The target was a bacterial metal-binding protein.

Target sequence: MTQPAKIYHHAYFTNQQIADLIQSQAITIGGNKNLKIYGTLKCKSGKRMKRKNRVFFKSEQDAIACGYRPCGNCMRQAYLNNNSAKTD

Starting nanobody, numbered sequentially: QVQLQESGGGLEQPGGSLRLSCATSGVTFDADILGWYRQAPGKQRELVATFVGGSSIRYADFVEGRFTISRDNAKNTVYLQMNGLRPEDTAVYYCHALLIEPNRPPPYNYWGQGTQVTVSS

Predicted complex (target, then binder):
């Protein structure tokens, strides 16, 4: 039985707590909860995103399990693979 | 449900030592943040020491190597060993957990009742 993955909503953490979680590699993926897209932590779009929309995940697999799709800008190969699978 | 209960506070002399314990119940050992804060009279609550993301540790600068955070997962307990105590360490010390679970609604921050540490001047 699969367990649902954690979604780390930035709104529930201080900026220092998020920085510490990133440094410990407890979170490695960022996302936008409104757009349901995920990307790397170094993605420029994620860094400009408002805190209320920002989420984090431990892994890409966790983001996918929560229904998030790769960002076309900073996850280009994953984005293209995802769109190719859907059209076929 | 998550419950946190501190013990081990008391009165000490400058330079003395105390060991604080926090008994945890629920799913606290999966906590994303688990550790200790303190609050002196008239001051804001401040971080002392905490586990982050499992095994990583953050200490406040004022700790200066005098305190050590540890945990015993078999006993569901987190500890704060306090050495080299100073009068300015006088405060209520709180156990704190931040736990994100997929099916748990907010709030995700949990606090114990606090234990008083007093270091004579």

All structures and outcomes here were computed, not measured, and remain plausible but untested predictions.

The first design swapped the nanobody's Val52 to Tyr and Arg58 to Ser, both in CDR2. Val52 had rested against Asp20 and Leu21 on a target helix, and Arg58 had formed a salt bridge with Asp20. It scored far below the start, with no reliable binding pose. Crowding by tyrosine or the lost charge pair could have been responsible.

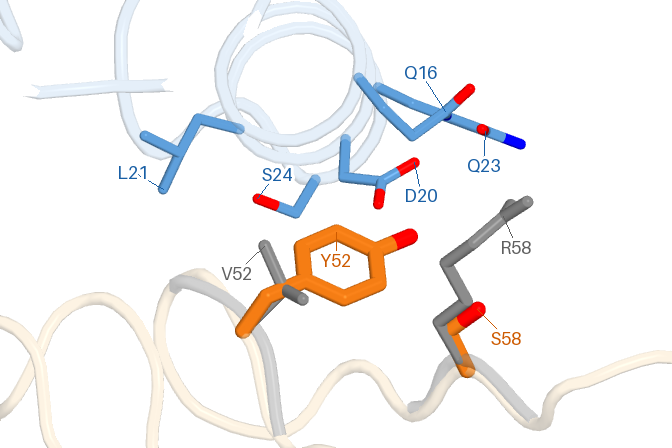
Val52 to Tyr and Arg58 to Ser overlaid on the earlier pose near target Asp20 and Leu21, with old side chains gray, new ones orange and target residues blue. Only one of the repeated predictions is pictured each time, with dashes for its possible hydrogen bonds; only those that persist from model to model count as bonds in the text.

In CDR3, Ile100 to Leu was paired with Asn103 to Thr. Ile100 had touched the target's Lys6 and Phe13, while Asn103 only grazed its Pro4. Predicted binding was essentially unchanged, and the start was retained. Leucine kept a backbone hydrogen bond to Lys6 and traded Phe13 for Tyr8, suggesting comparable hydrophobic packing. Thr103 made no lasting contact.

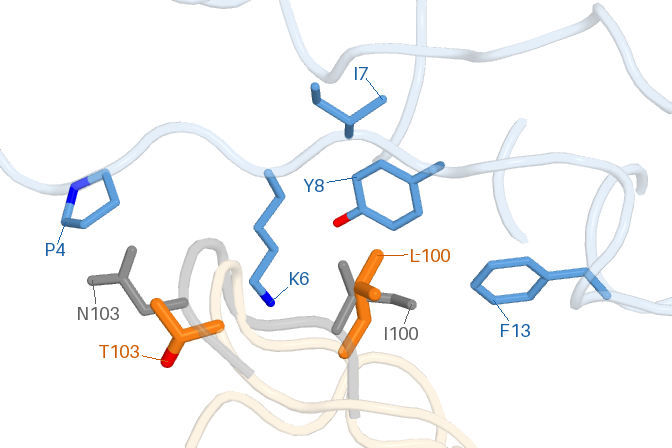
Ile100 to Leu and Asn103 to Thr near target Pro4, Lys6, Tyr8 and Phe13.

Next came Asp32 to Trp in CDR1, with Leu98 to Thr and Pro106 to Leu in CDR3. Asp32 had made a salt bridge with the target's Lys6 and a hydrogen bond to Tyr8; Leu98 and Pro106 had lain against its Phe13 and Tyr12, respectively. Predicted binding was far weaker, and the pose became uncertain. Tryptophan cannot reproduce the charge pairing, one possible cause among several.

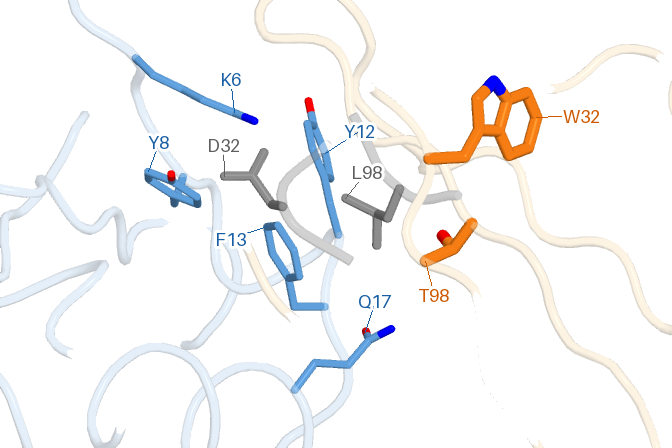
Leu98 to Thr and Asp32 to Trp near target Lys6, Tyr8 and Phe13.

Another design combined Arg58 to Ile, Leu98 to Asn and CDR3's Tyr108 to His, at positions that had met the target's Asp20, Phe13 and Tyr12, respectively. It fell far below the start and could not be placed with confidence. Losing a charge while setting more polar groups beside aromatic rings probably weakened both patches.

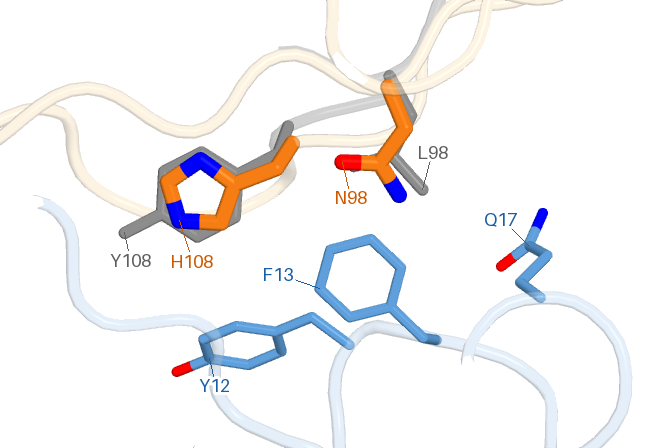
Leu98 to Asn and Tyr108 to His near target Tyr12 and Phe13.

Val52 to Leu and Arg58 to Tyr revisited the residues facing the target's Asp20 and Leu21. Predicted binding was much weaker, with no dependable pose. Leucine preserved hydrophobic character, but tyrosine offered Asp20 no positive charge, which may have mattered more.

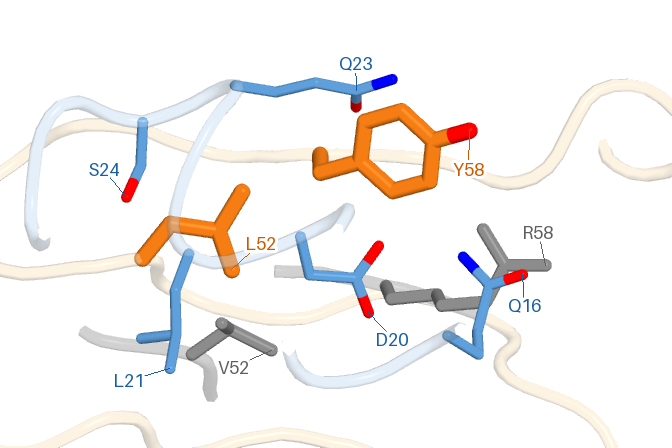
Val52 to Leu and Arg58 to Tyr near target Asp20 and Leu21.

Val52 to Ile was then tested with Leu98 to Thr, altering the contacts with the target's Asp20 and Leu21 and with its Phe13. This design scored below the start. Ile52 kept its partners and reached Ser24, and Thr98 still touched Phe13. Threonine's smaller nonpolar surface might have cost something, but the contacts alone did not explain the decline.

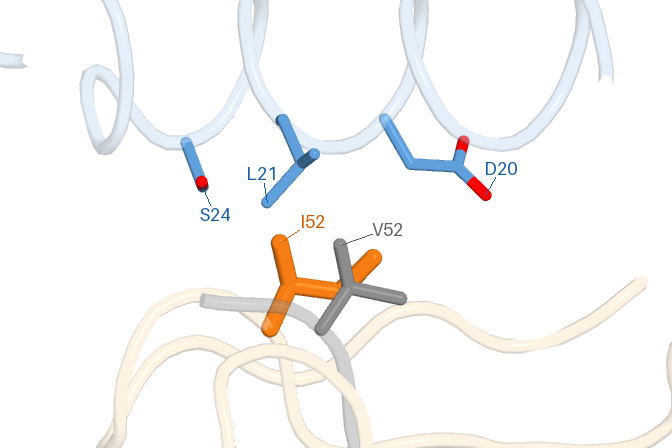
Val52 to Ile near target Asp20, Leu21 and Ser24.

A single CDR1 swap, Ile33 to Ser, changed the residue lying against Gln17 of the target helix. Predicted binding was weaker. Serine held no stable contact, and although the nanobody's Tyr108 reached Phe13 and its Asn109 hydrogen-bonded to Gln17, these apparently did not replace isoleucine's nonpolar bulk.

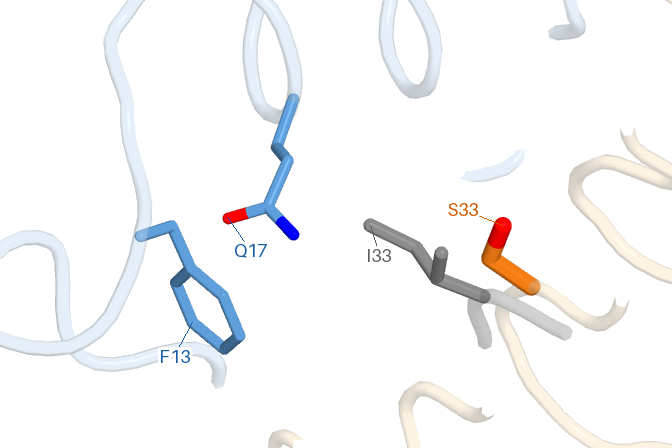
Ile33 to Ser near target Phe13 and Gln17.

The following design carried CDR1's Asp30 to Gln, Asp32 to Trp and Pro106 to Thr. Asp30 had only brushed the target's Lys6, Asp32 had bound Lys6 and Tyr8, and Pro106 had touched Tyr12. It scored far below the start and lacked a trustworthy pose. Removing both acids near Lys6 was a plausible cause.

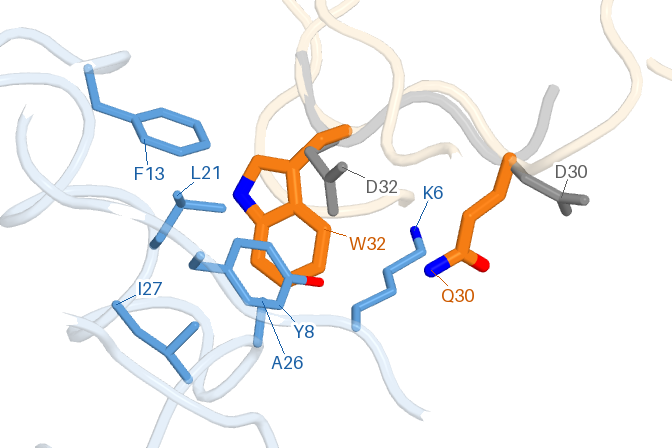
Asp32 to Trp and Asp30 to Gln overlaid on the earlier pose near target Lys6 and Tyr8.

Asp32 to Arg reversed the charge facing the target's Lys6, while Ser56 to Ala changed a CDR2 residue that scarcely reached its Ser24. Predicted binding was far weaker, and no clear pose emerged. Repulsion between arginine and lysine seemed likelier to blame than the lost serine hydroxyl.

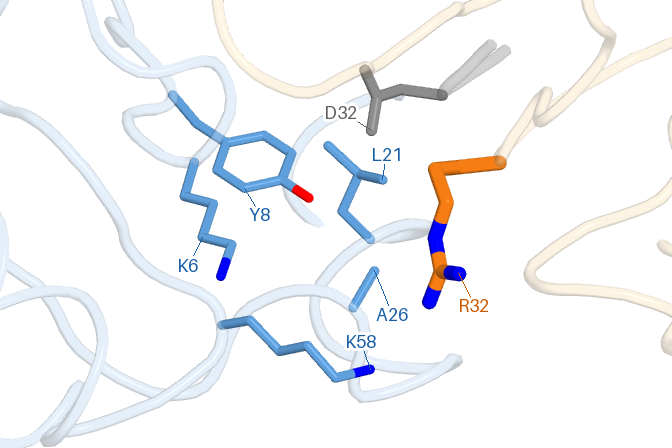
Asp32 to Arg near target Lys6 and Tyr8.

Gly53 to Ser in CDR2 was combined with Tyr108 to Asp and Asn109 to Gln in CDR3. Gly53 had skimmed the target's Leu21, Ser24 and Ala26; Tyr108 had leaned on Tyr12, which Asn109 hardly touched. The design scored far below the start, its placement unresolved. Serine may have lacked room, or aspartate may have been a poor substitute for an aromatic ring.

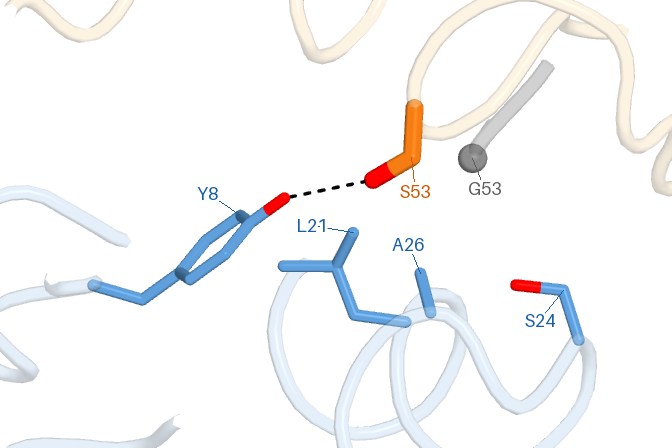
Gly53 to Ser near target Leu21, Ser24 and Ala26.

Asp32 to Ser, Gly53 to Asp and Arg58 to Lys together altered the salt-bridge partners of the target's Lys6 and Asp20, and the glycine beside its Leu21. Predicted binding was much weaker, again without a credible pose. Lysine retained a positive charge, but serine gave up a negative one, and Asp53 may have crowded a largely nonpolar spot.

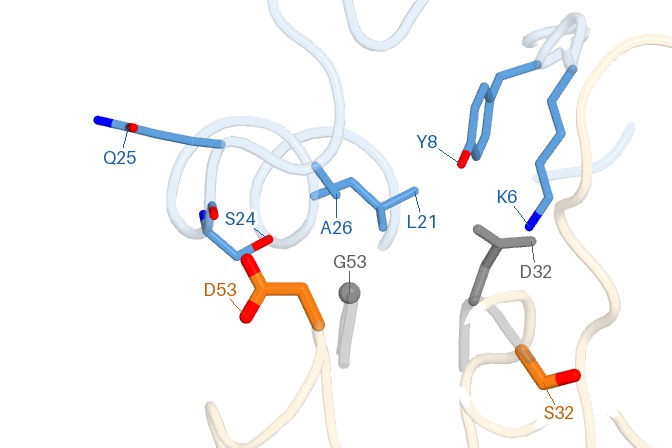
Gly53 to Asp and Asp32 to Ser overlaid on the earlier pose near target Lys6, Tyr8 and Leu21.

Pro106 to Ile, made alone, changed a CDR3 residue resting on the target's Tyr12. It scored above the start and became the best design so far. Ile106 still touched Tyr12, where the nanobody's Pro107 replaced Tyr108 as a contact; Pro105 now met the target's His9, and Ser56 its Ser24. Exchanging rigid proline for a branched hydrophobic residue probably let the loop settle differently.

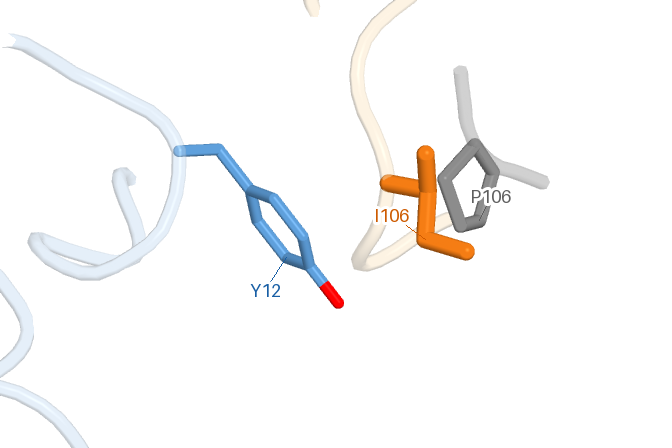
Pro106 to Ile beside target Tyr12.

On that background, Asp32 to Asn, Leu98 to Phe and Ile106 to Glu changed the partners of the target's Lys6 and Tyr8, Phe13, and Tyr12, respectively. Predicted binding was far weaker than for the best design so far. All three aromatic contacts survived, as did the hydrogen bond to Tyr8, but the salt bridge to Lys6 vanished. That loss, or glutamate's charge against Tyr12, may have outweighed a new backbone hydrogen bond from the nanobody's Asp30 to Lys6.

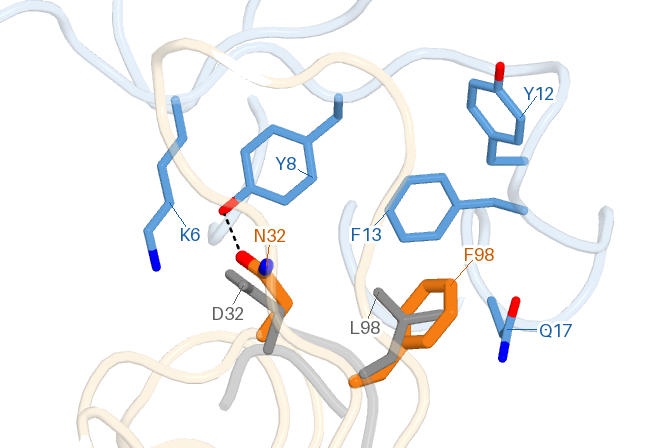
Asp32 to Asn and Leu98 to Phe near target Lys6, Tyr8 and Phe13.

Arg58 to Asn was tried with Ile100 to Phe. Arg58 had paired with the target's Asp20, and Ile100 had nestled among its Lys6, Tyr8 and Phe13. The result scored far below the best design so far and had no convincing pose. The salt bridge could no longer form, and phenylalanine may have been too bulky.

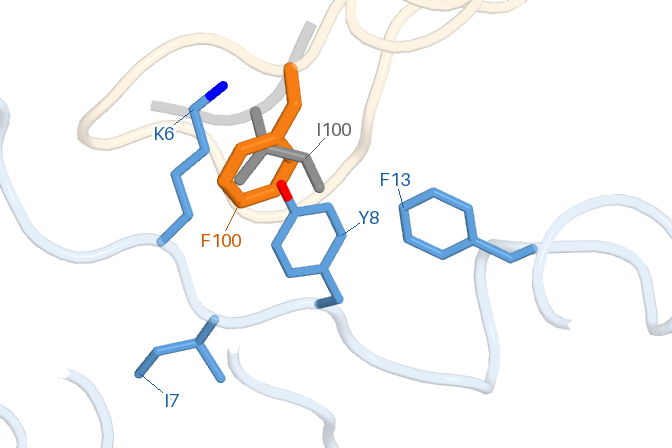
Ile100 to Phe near target Lys6, Tyr8 and Phe13.

Ser56 to Tyr and Ile100 to Leu replaced a contact with the target's Ser24 and the residue among its Lys6, Tyr8 and Phe13. Predicted binding was stronger, and both swaps joined Ile106 in the best design so far. Tyr56 spread across Asp20, Gln23 and Ser24 of the helix, while Leu100 kept Lys6 and Tyr8 but left Phe13. Since Leu100 had appeared in a neutral design earlier, tyrosine's broad surface was the likelier contributor, though it was never tested alone.

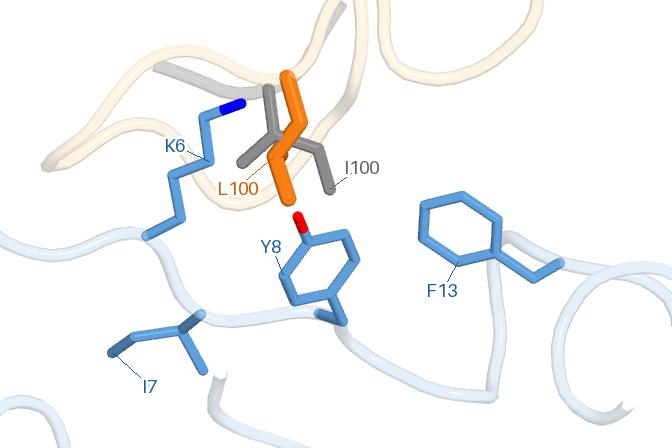
Ile100 to Leu near target Lys6, Tyr8 and Phe13.

Asp30 to Glu and Leu100 to Arg followed, the former at a residue just brushing the target's Lys6, the latter at one pressed against Lys6 and Tyr8. This scored far below the best design so far. Glu30 remained marginal. Arg100 hydrogen-bonded to the backbone of the target's Ile7 but lost Tyr8, and the nanobody's Pro102 came away from Pro4, Ala5 and Lys6. A long, positive side chain beside Lys6 may have displaced the loop.

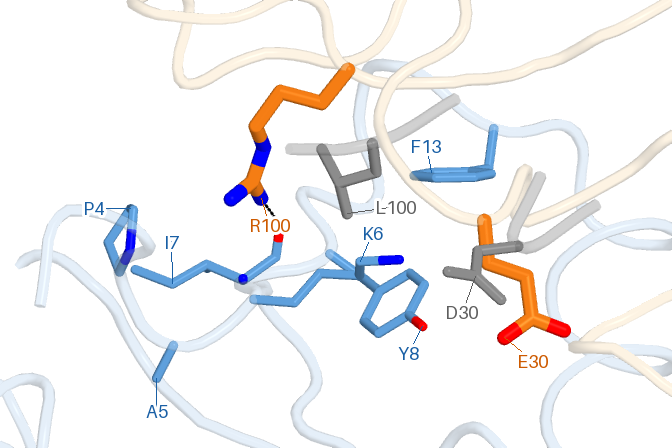
Leu100 to Arg and Asp30 to Glu near target Pro4, Lys6, Ile7 and Tyr8.

Within CDR3, Leu100 to Val was combined with Pro105 to Glu and Asn109 to His. Leu100 had touched the target's Lys6 and Tyr8, Pro105 its His9, and Asn109 nothing consistently. Predicted binding was stronger than for the best design so far, and the swaps were kept. Val100 held the same partners and His109 stayed uninvolved. Glu105 retained His9, hydrogen-bonded to Tyr12 and formed a salt bridge with the target's Lys33, while the nanobody's Arg58 also reached Gln16. Glutamate's polar bonds offered the most plausible explanation, although no design isolated it.

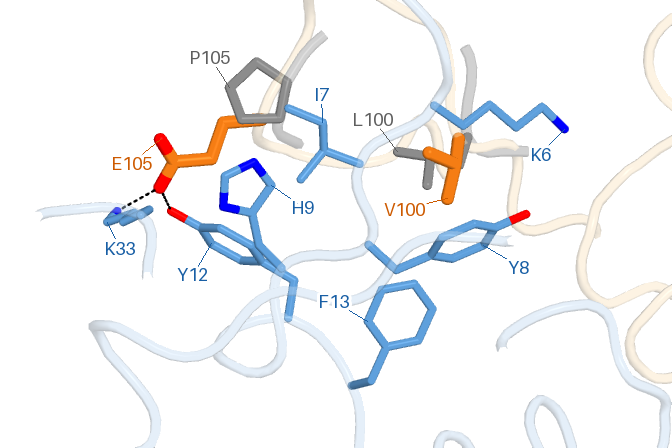
Leu100 to Val and Pro105 to Glu near target Lys6, Tyr8, His9, Tyr12 and Lys33.

That design was the best overall, scoring far above the start with a confidently modelled interface. It carried Ser56 to Tyr, Ile100 to Val, Pro105 to Glu, Pro106 to Ile and Asn109 to His.

Final sequence: QVQLQESGGGLEQPGGSLRLSCATSGVTFDADILGWYRQAPGKQRELVATFVGGSYIRYADFVEGRFTISRDNAKNTVYLQMNGLRPEDTAVYYCHALLVEPNREIPYHYWGQGTQVTVSS

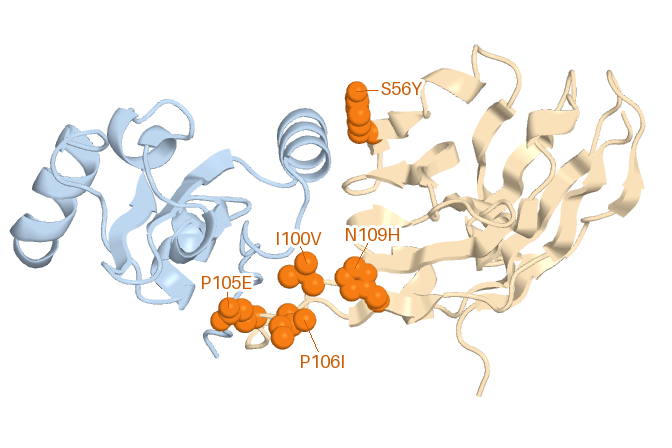
The final complex, with the target pale blue, the nanobody pale orange and side chains that differ from the start as orange spheres.

For this target, the predictions favored complementary charges around a hydrophobic core. The nanobody's Asp32 paired with the target's Lys6 and Tyr8, Arg58 with Asp20, and Glu105 with Lys33 and Tyr12. Every design that replaced Asp32 or Arg58 scored far lower, though always with other swaps present.

Nonpolar side chains were favored against the target's aromatic loop: Ile33 and Leu98 at Phe13, a modest aliphatic residue at nanobody position 100 beside Lys6 and Tyr8, and Ile106 and Pro107 at Tyr12. Pro102 covered the target's Pro4 to Lys6, while compact Val52 and broad Tyr56 suited its helix. The predictions argued against shrinking Ile33 to serine and, less directly, against positive charge near the target's Lys6, an aromatic ring at nanobody position 100, polar residues at 98 or 106, and a side chain in place of Gly53.